# Binding the strand edges of a disulfide reductase

How does a small protein grip a site that mixes backbone hydrogen-bond partners with greasy side chains? Polar groups taken out of water need new partners, while hydrocarbon needs a close fit. Our target, a TlpA family protein disulfide reductase from Candidatus Hadarchaeum sp., poses both problems.

Target sequence: MATWCGPCVAQMGHLKEVYGNYGNKVVIMSIDIDTNETNETIRVFKERYGGEWIFASGPDVGVTYAVSYIPTIYILDQQGRISHKNVGATSYAVLSAEIDRLI

Starting binder, 90 residues: NKIKKLKRKLKRALKSKSPKELLEAYPEFARVIQEIAIEEEDEEENELISLGLQLIAMINSKKVSPASVSSSSSISVDSESNFRYFILVI

Backbone model:
Amino acid sequence: MATWCGPCVAQMGHLKEVYGNYGNKVVIMSIDIDTNETNETIRVFKERYGGEWIFASGPDVGVTYAVSYIPTIYILDQQGRISHKNVGATSYAVLSAEIDRLI
Amino acid sequence: NKIKKLKRKLKRALKSKSPKELLEAYPEFARVIQEIAIEEEDEEENELISLGLQLIAMINSKKVSPASVSSSSSISVDSESNFRYFILVI
């Protein structure tokens, strides 16, 4: 994700719903891949649009995960394998269905 | 401490690139991350997160061969009520 990304801002709203309904079953990590954004920029974004989940800088993560479009959302199983991959802003309805298939 | 010990384990697993060591390290990473307080942007925690994301990437880049049946049978990590599913938003 990146703080200038409109779809990423929209995604924060969906993640708030996921956090509210699944917070005891999931851990959410939002990773900023923009090399020009500081921890302060990320902190402001979290405060304004985000929630009480992990936000971190990972500019190498975009390359490592071969992310060509932000946001891209991965849901992992309990062995750390990608169970679901969603390219682009992904609704609560889709995310909740994907989580429900794992729990 | 616990975070520092885990970072060493992650670094070792990432260097070895052993599927067994990578898969064994993931549950410990996941458990510790669930215990991290939301209040601090600690450089030690930031490095832990970076190592964990590399671990996850490497786990998912490894092709499971048919000859690795014992490692391809799910390493069931018993969810002792403290092991959640990760959602990565990149």
């Amino acid at each position: 994700m990146a703080t200038w990304c409109g779809p990423c801002v929209a995604q924060m709203g969906h993640l708030k719903e996921v956090y509210g309904n699944y917070g005891n079953k999931v851990v959410i990590m939002s990773i900023d891949i923009d090399t020009n954004e500081t921890n302060e920029t990320i902190r402001v974004f979290k405060e304004r649009y985000g929630g009480e989940w992990i936000f971190a800088s990972g500019p190498d993560v975009g390359v490592t995960y071969a992310v060509s479009y932000i946001p891209t959302i991965y849901i992992l199983d309990q062995q750390g394998r990608i169970s679901h991959k969603n390219v682009g802003a992904t609704s609560y309805a889709v995310l909740s269905a994907e989580i429900d298939r794992l729990i | 401490n616990k975070i520092k010990k885990l970072k060493r384990k992650l670094k070792r697993a990432l260097k070895s690139k052993s599927p067994k060591e990578l898969l064994e390290a993931y549950p410990e990473f996941a458990r510790v991350i669930q215990e991290i307080a939301i209040e601090e942007e600690d450089e030690e925690e930031n490095e832990l997160i970076s190592l964990g994301l590399q671990l996850i990437a490497m786990i998912n880049s490894k092709k499971v061969s048919p000859a690795s049946v014992s490692s391809s049978s799910s390493i069931s990590v018993d969810s002792e009520s403290n092991f959640r599913y990760f959602i990565l938003v990149i």

All structures here are computed, and every verdict on binding is a prediction drawn from them, not a measurement.

The binder's C-terminal strand pairs with target strands on both sides, while its third helix lies against target Y65 and the loop around target G80. Mutations are always in the binder, and each mutant is compared with the baseline, the best design so far.

## 1. Do N60->R, I75->V and F86->D cost us binding?

Yes, the predicted loss is large. R60 gives up asparagine's hydrogen bonds to the backbone of target G80 and I82. D86 keeps its strand pairing but loses target V27 and puts a charge beside greasy M29 and L76. Either could hurt; position 75 hardly touches the target. The starting design remains the baseline.

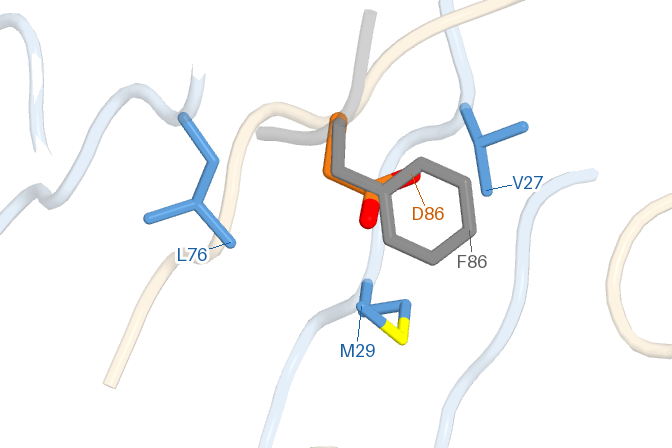
F86->D beside target V27, M29 and L76, with the old side chain gray, the new one orange and target residues blue. In every panel, a dashed line is a polar contact in that particular model; the description keeps to bonds found in a majority of the models.

## 2. Should we expect a boost from I56->Q, F83->M and Y85->F?

No, expect a steep decline. Polar Q56 only grazes target Y65 and L76, where isoleucine sat snugly. M83 loses a backbone hydrogen bond to target Q78, and F85 lacks the hydroxyl to bond with target L102. We keep none of them.

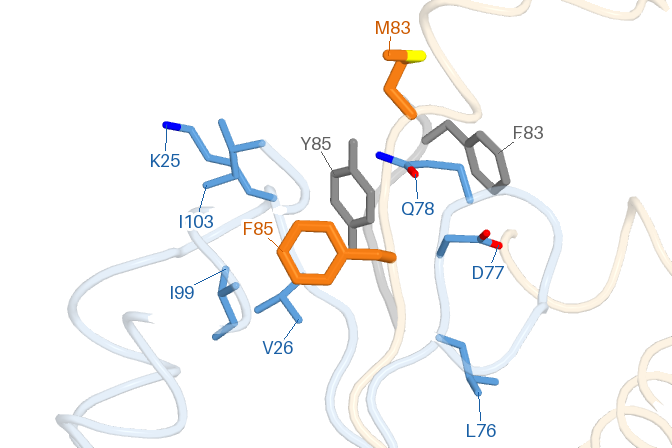
Y85->F and F83->M near target K25, D77, Q78 and I103.

## 3. Gain, loss or no change from R84->W, Y85->P and V89->I?

A predicted gain. W84 lies along the target's N24 to V26 loop and bonds to the N24 backbone. P85, with no backbone NH, loses pairing with target K25 but retains V27. The longer I89 reaches target Q11 as well as L15, perhaps filling space better. All three enter the baseline, with credit unassigned.

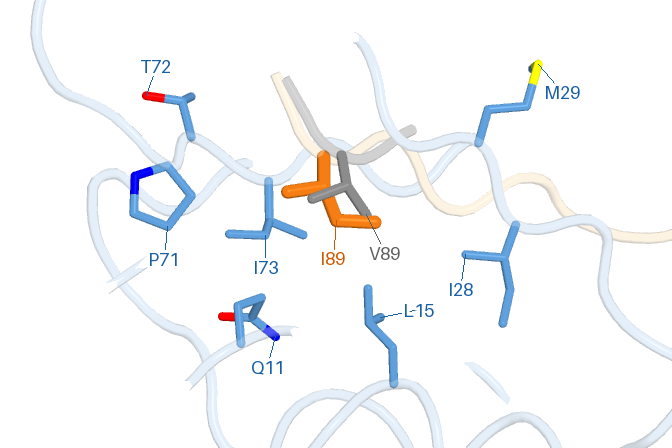
V89->I near target Q11, L15 and I73.

## 4. Is there a price for L53->N, E80->T and F83->L?

Yes, a heavy one: the model finds no convincing bound arrangement. L53 nestles against target I31, V61 and Y65, a likely poor home for a small amide. The other two positions have little contact to lose. The baseline stands.

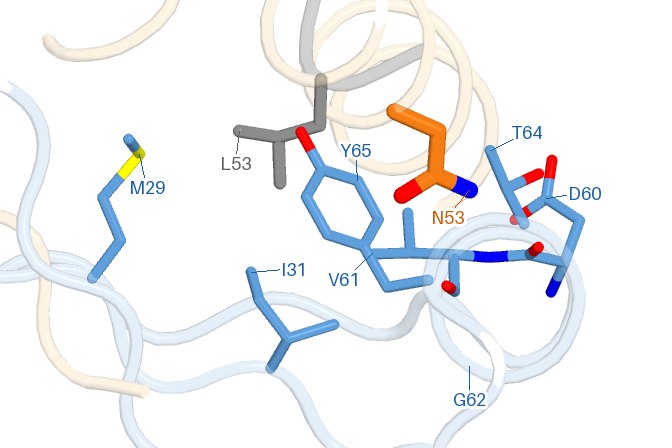
L53->N laid onto the baseline's pose, near target I31, V61 and Y65.

## 5. Should N46->Q and I59->K boost binding?

Yes, a boost is predicted. On the third helix, Q46 keeps the hydrogen bond to the target's S57 backbone but drops the one to N39. K59 reaches the backbone of target Q79, where isoleucine had no lasting contact; an amine suits such a carbonyl. Both are carried forward.

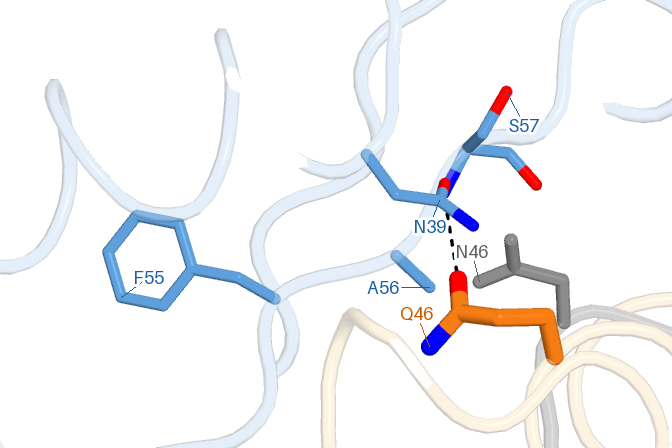
N46->Q near target N39, A56 and S57.

## 6. What do P85->Y and I89->V bring: gain, loss or no change?

A predicted loss. Restoring tyrosine recovers hydrogen bonds to target K25 and L102, while valine no longer reaches target Q11. Extra hydrogen bonds evidently do not guarantee improvement. We retain P85 and I89, without knowing which matters more.

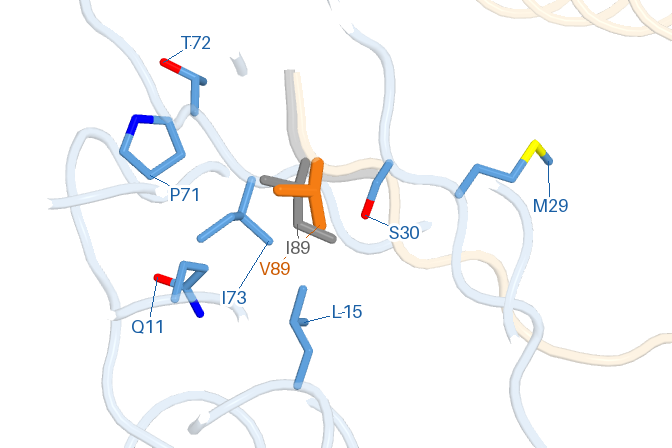
I89->V near target Q11, L15 and I73.

## 7. Do N60->Y, F83->T and I87->M cost us anything?

Yes, predicted binding falls sharply. Y60 trades the bonds to target G80 and I82 for one to Q79, and T83 bonds to target Q78. In the strand, M87 leaves target V26 and reaches V18, I73, I75 and L95. That wider reach does not rescue the mutant, and we discard it.

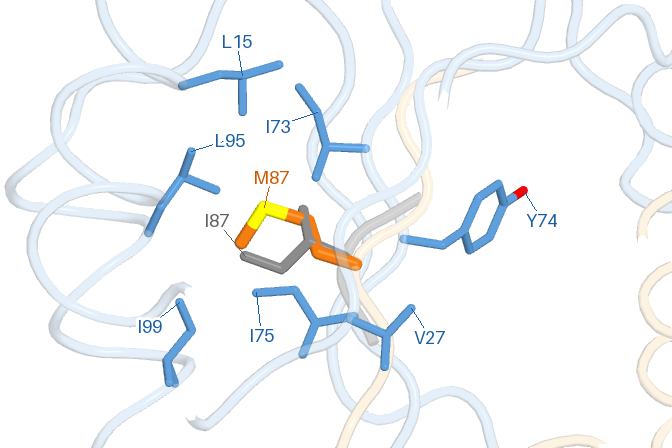
I87->M among target I73, I75, L95 and I99.

## 8. Can we expect a boost from E40->D and L53->M?

No, expect a decline. The shorter D40 keeps its salt bridge to target K46 but loses N39 and R43. M53 loses target M29 and I31, suggesting that branched leucine fits this patch better. Neither is kept.

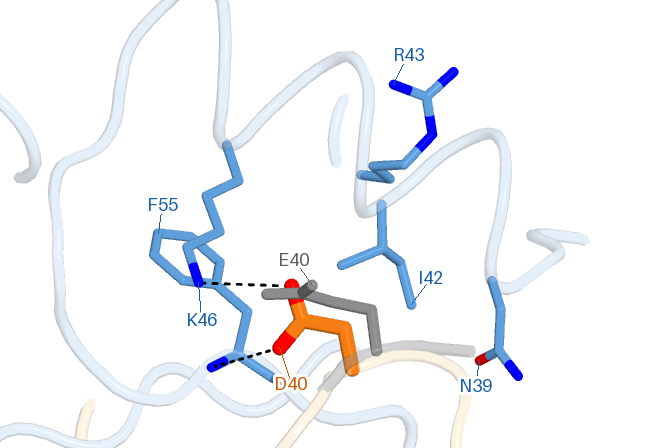
E40->D near target N39, R43, K46 and F55.

## 9. Gain, loss or no change from Q54->N, I56->F and E80->Q?

A large predicted loss. N54 adds a hydrogen bond to target D60, F56 still touches target L76, and position 80 loses only a glancing contact. These contacts do not explain the drop, though the ring may be too bulky. The baseline is unchanged.

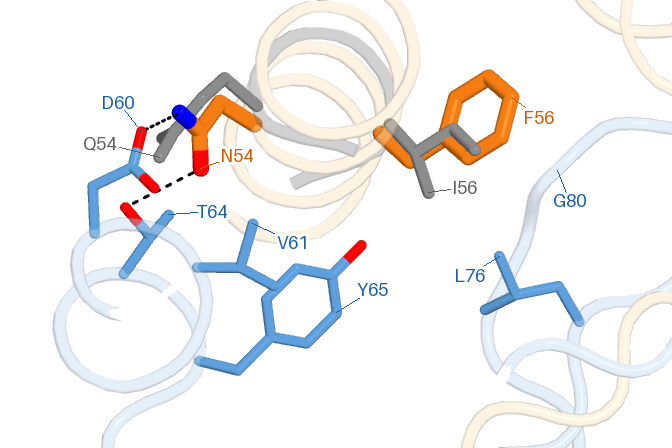
Q54->N and I56->F near target D60, T64, Y65 and L76.

## 10. Does binding pay for I56->P and I89->M?

Yes, heavily in the model, and the binder shifts position. P56 loses target L76, and proline probably disrupts the helix. M89 spreads to target M1, C8 and P71, yet binder Y26 loses its hold on target Q79 and G80. We move on without them.

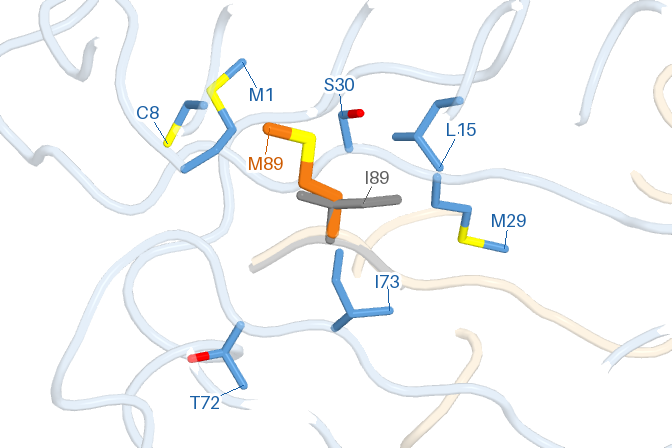
I89->M among target M1, C8, L15 and I73.

## 11. Is a boost likely from N60->M and F83->S?

No, expect a steep decline. M60 touches target Y65 and I82 but cannot replace the amide's hydrogen bonds to the target backbone. S83 merely settles against target Q78, so position 60 is the likelier cause. The baseline stays.

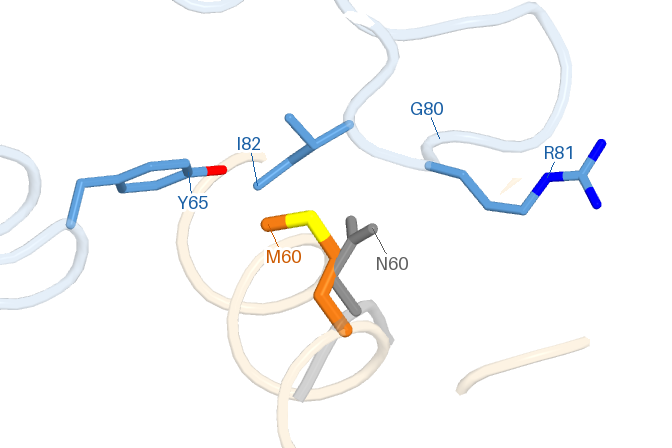
N60->M near target Y65, G80, R81 and I82.

## 12. With I56->V, W84->E and F86->L, is it gain, loss or no change?

A predicted loss. V56 and L86 keep their predecessors' target partners with smaller side chains. E84 loses both the packing and the hydrogen bond at target N24, so thinner coverage may be responsible. None is adopted.

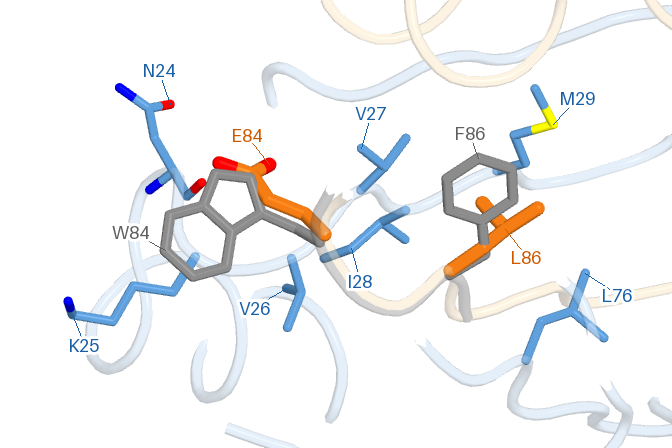
F86->L and W84->E near target N24, K25, V27, M29 and L76.

## 13. Do Y26->L, I33->V and F83->Y cost us binding?

Yes, the model predicts a loss. On the second helix, Y26 rests on target Q79 and G80 and bonds to the G80 backbone; leucine does neither, which plausibly hurts. V33 still meets target M29, and Y83 makes no lasting contact. We keep the baseline.

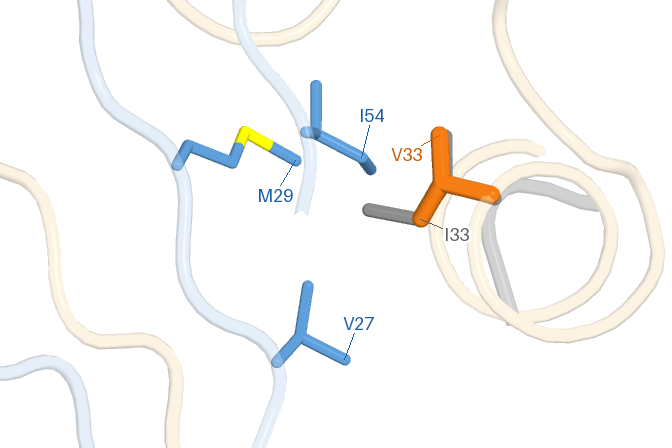
I33->V near target V27, M29 and I54.

## 14. Should we expect A57->V and N60->Q to help?

No, expect a severe decline, with no reliable placement of the binder. A57 sits against target Y65, where valine may crowd. Glutamine preserves the amide at 60, but its extra carbon may misplace it beside target G80 and I82. Both are dropped.

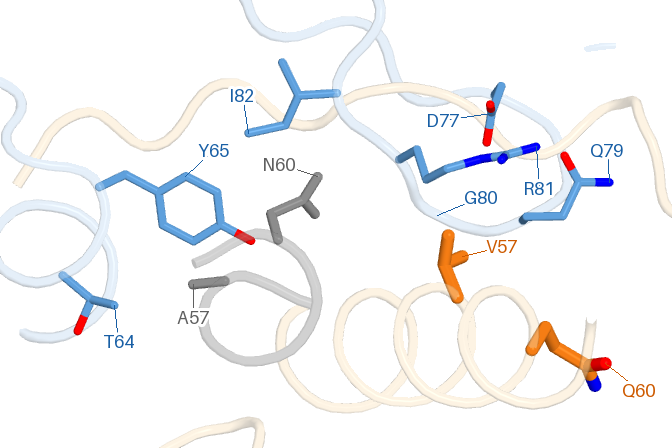
N60->Q and A57->V laid onto the baseline's pose, near target Y65, G80 and I82.

## 15. Gain, loss or no change from Q46->D, I49->L and F83->H?

A large predicted loss, leaving no trustworthy complex to inspect. Aspartate lacks the amide NH2 that presumably bonds to the target's S57 backbone, and leucine changes the shape presented to target I54 and A56. Position 83 has little contact at stake. The baseline holds.

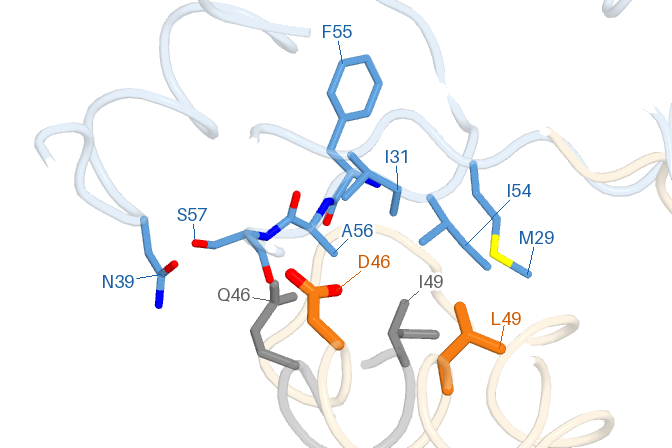
Q46->D and I49->L laid onto the baseline's pose, near target I54, A56 and S57.

## 16. Do E41->L, Q46->N and F86->Q cost us anything?

No, predicted binding improves. Loop residue L41 gives up a salt bridge to target R43 but packs against N39, I42, R43, F55 and A56, perhaps a profitable burial of hydrocarbon. N46 regains target N39 while keeping S57. Q86 loses target V27 but holds its strand pairing, so a ring is not essential there. All three are kept.

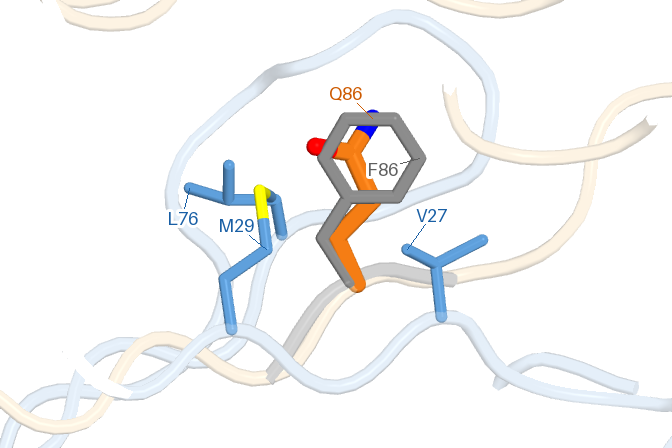
F86->Q beside target V27, M29 and L76.

## What does this target want?

Mutant 16 is the best overall, predicted to bind far better than the start.

Final sequence: NKIKKLKRKLKRALKSKSPKELLEAYPEFARVIQEIAIEELDEEENELISLGLQLIAMKNSKKVSPASVSSSSSISVDSESNFWPQILII

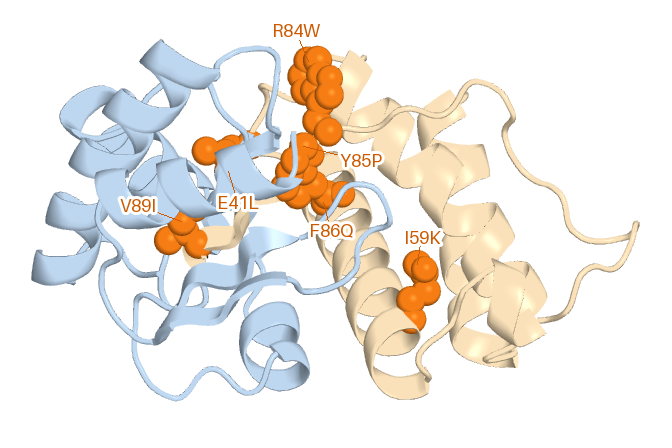
The final complex, with the target pale blue, the binder pale orange and side chains that differ from the start as orange spheres.

Because mutations came in groups, individual preferences remain inferences. The predictions favor a binder strand at 86 to 90 paired on both edges, with hydrophobic I87, L88, I89 and I90, preceded by W84 and P85. Position 86 accommodates a neutral amide.

On the third helix, they favor branched L53 and I56 against the target's greasy face, small A57 beside target Y65, and an amide at 46. N60 appears especially well matched to the backbone of target G80 and I82: every mutant replacing it fares far worse. Binder Y26 holds the same target loop, and hydrophobic L41 covers the patch around target F55.

They argue against polar residues at 53 or 56, proline within that helix, and aspartate at 46 or 86. Nor do they reward reach alone: methionine at 87 or 89 touches more of the target, yet both appear in mutants with much poorer predicted binding.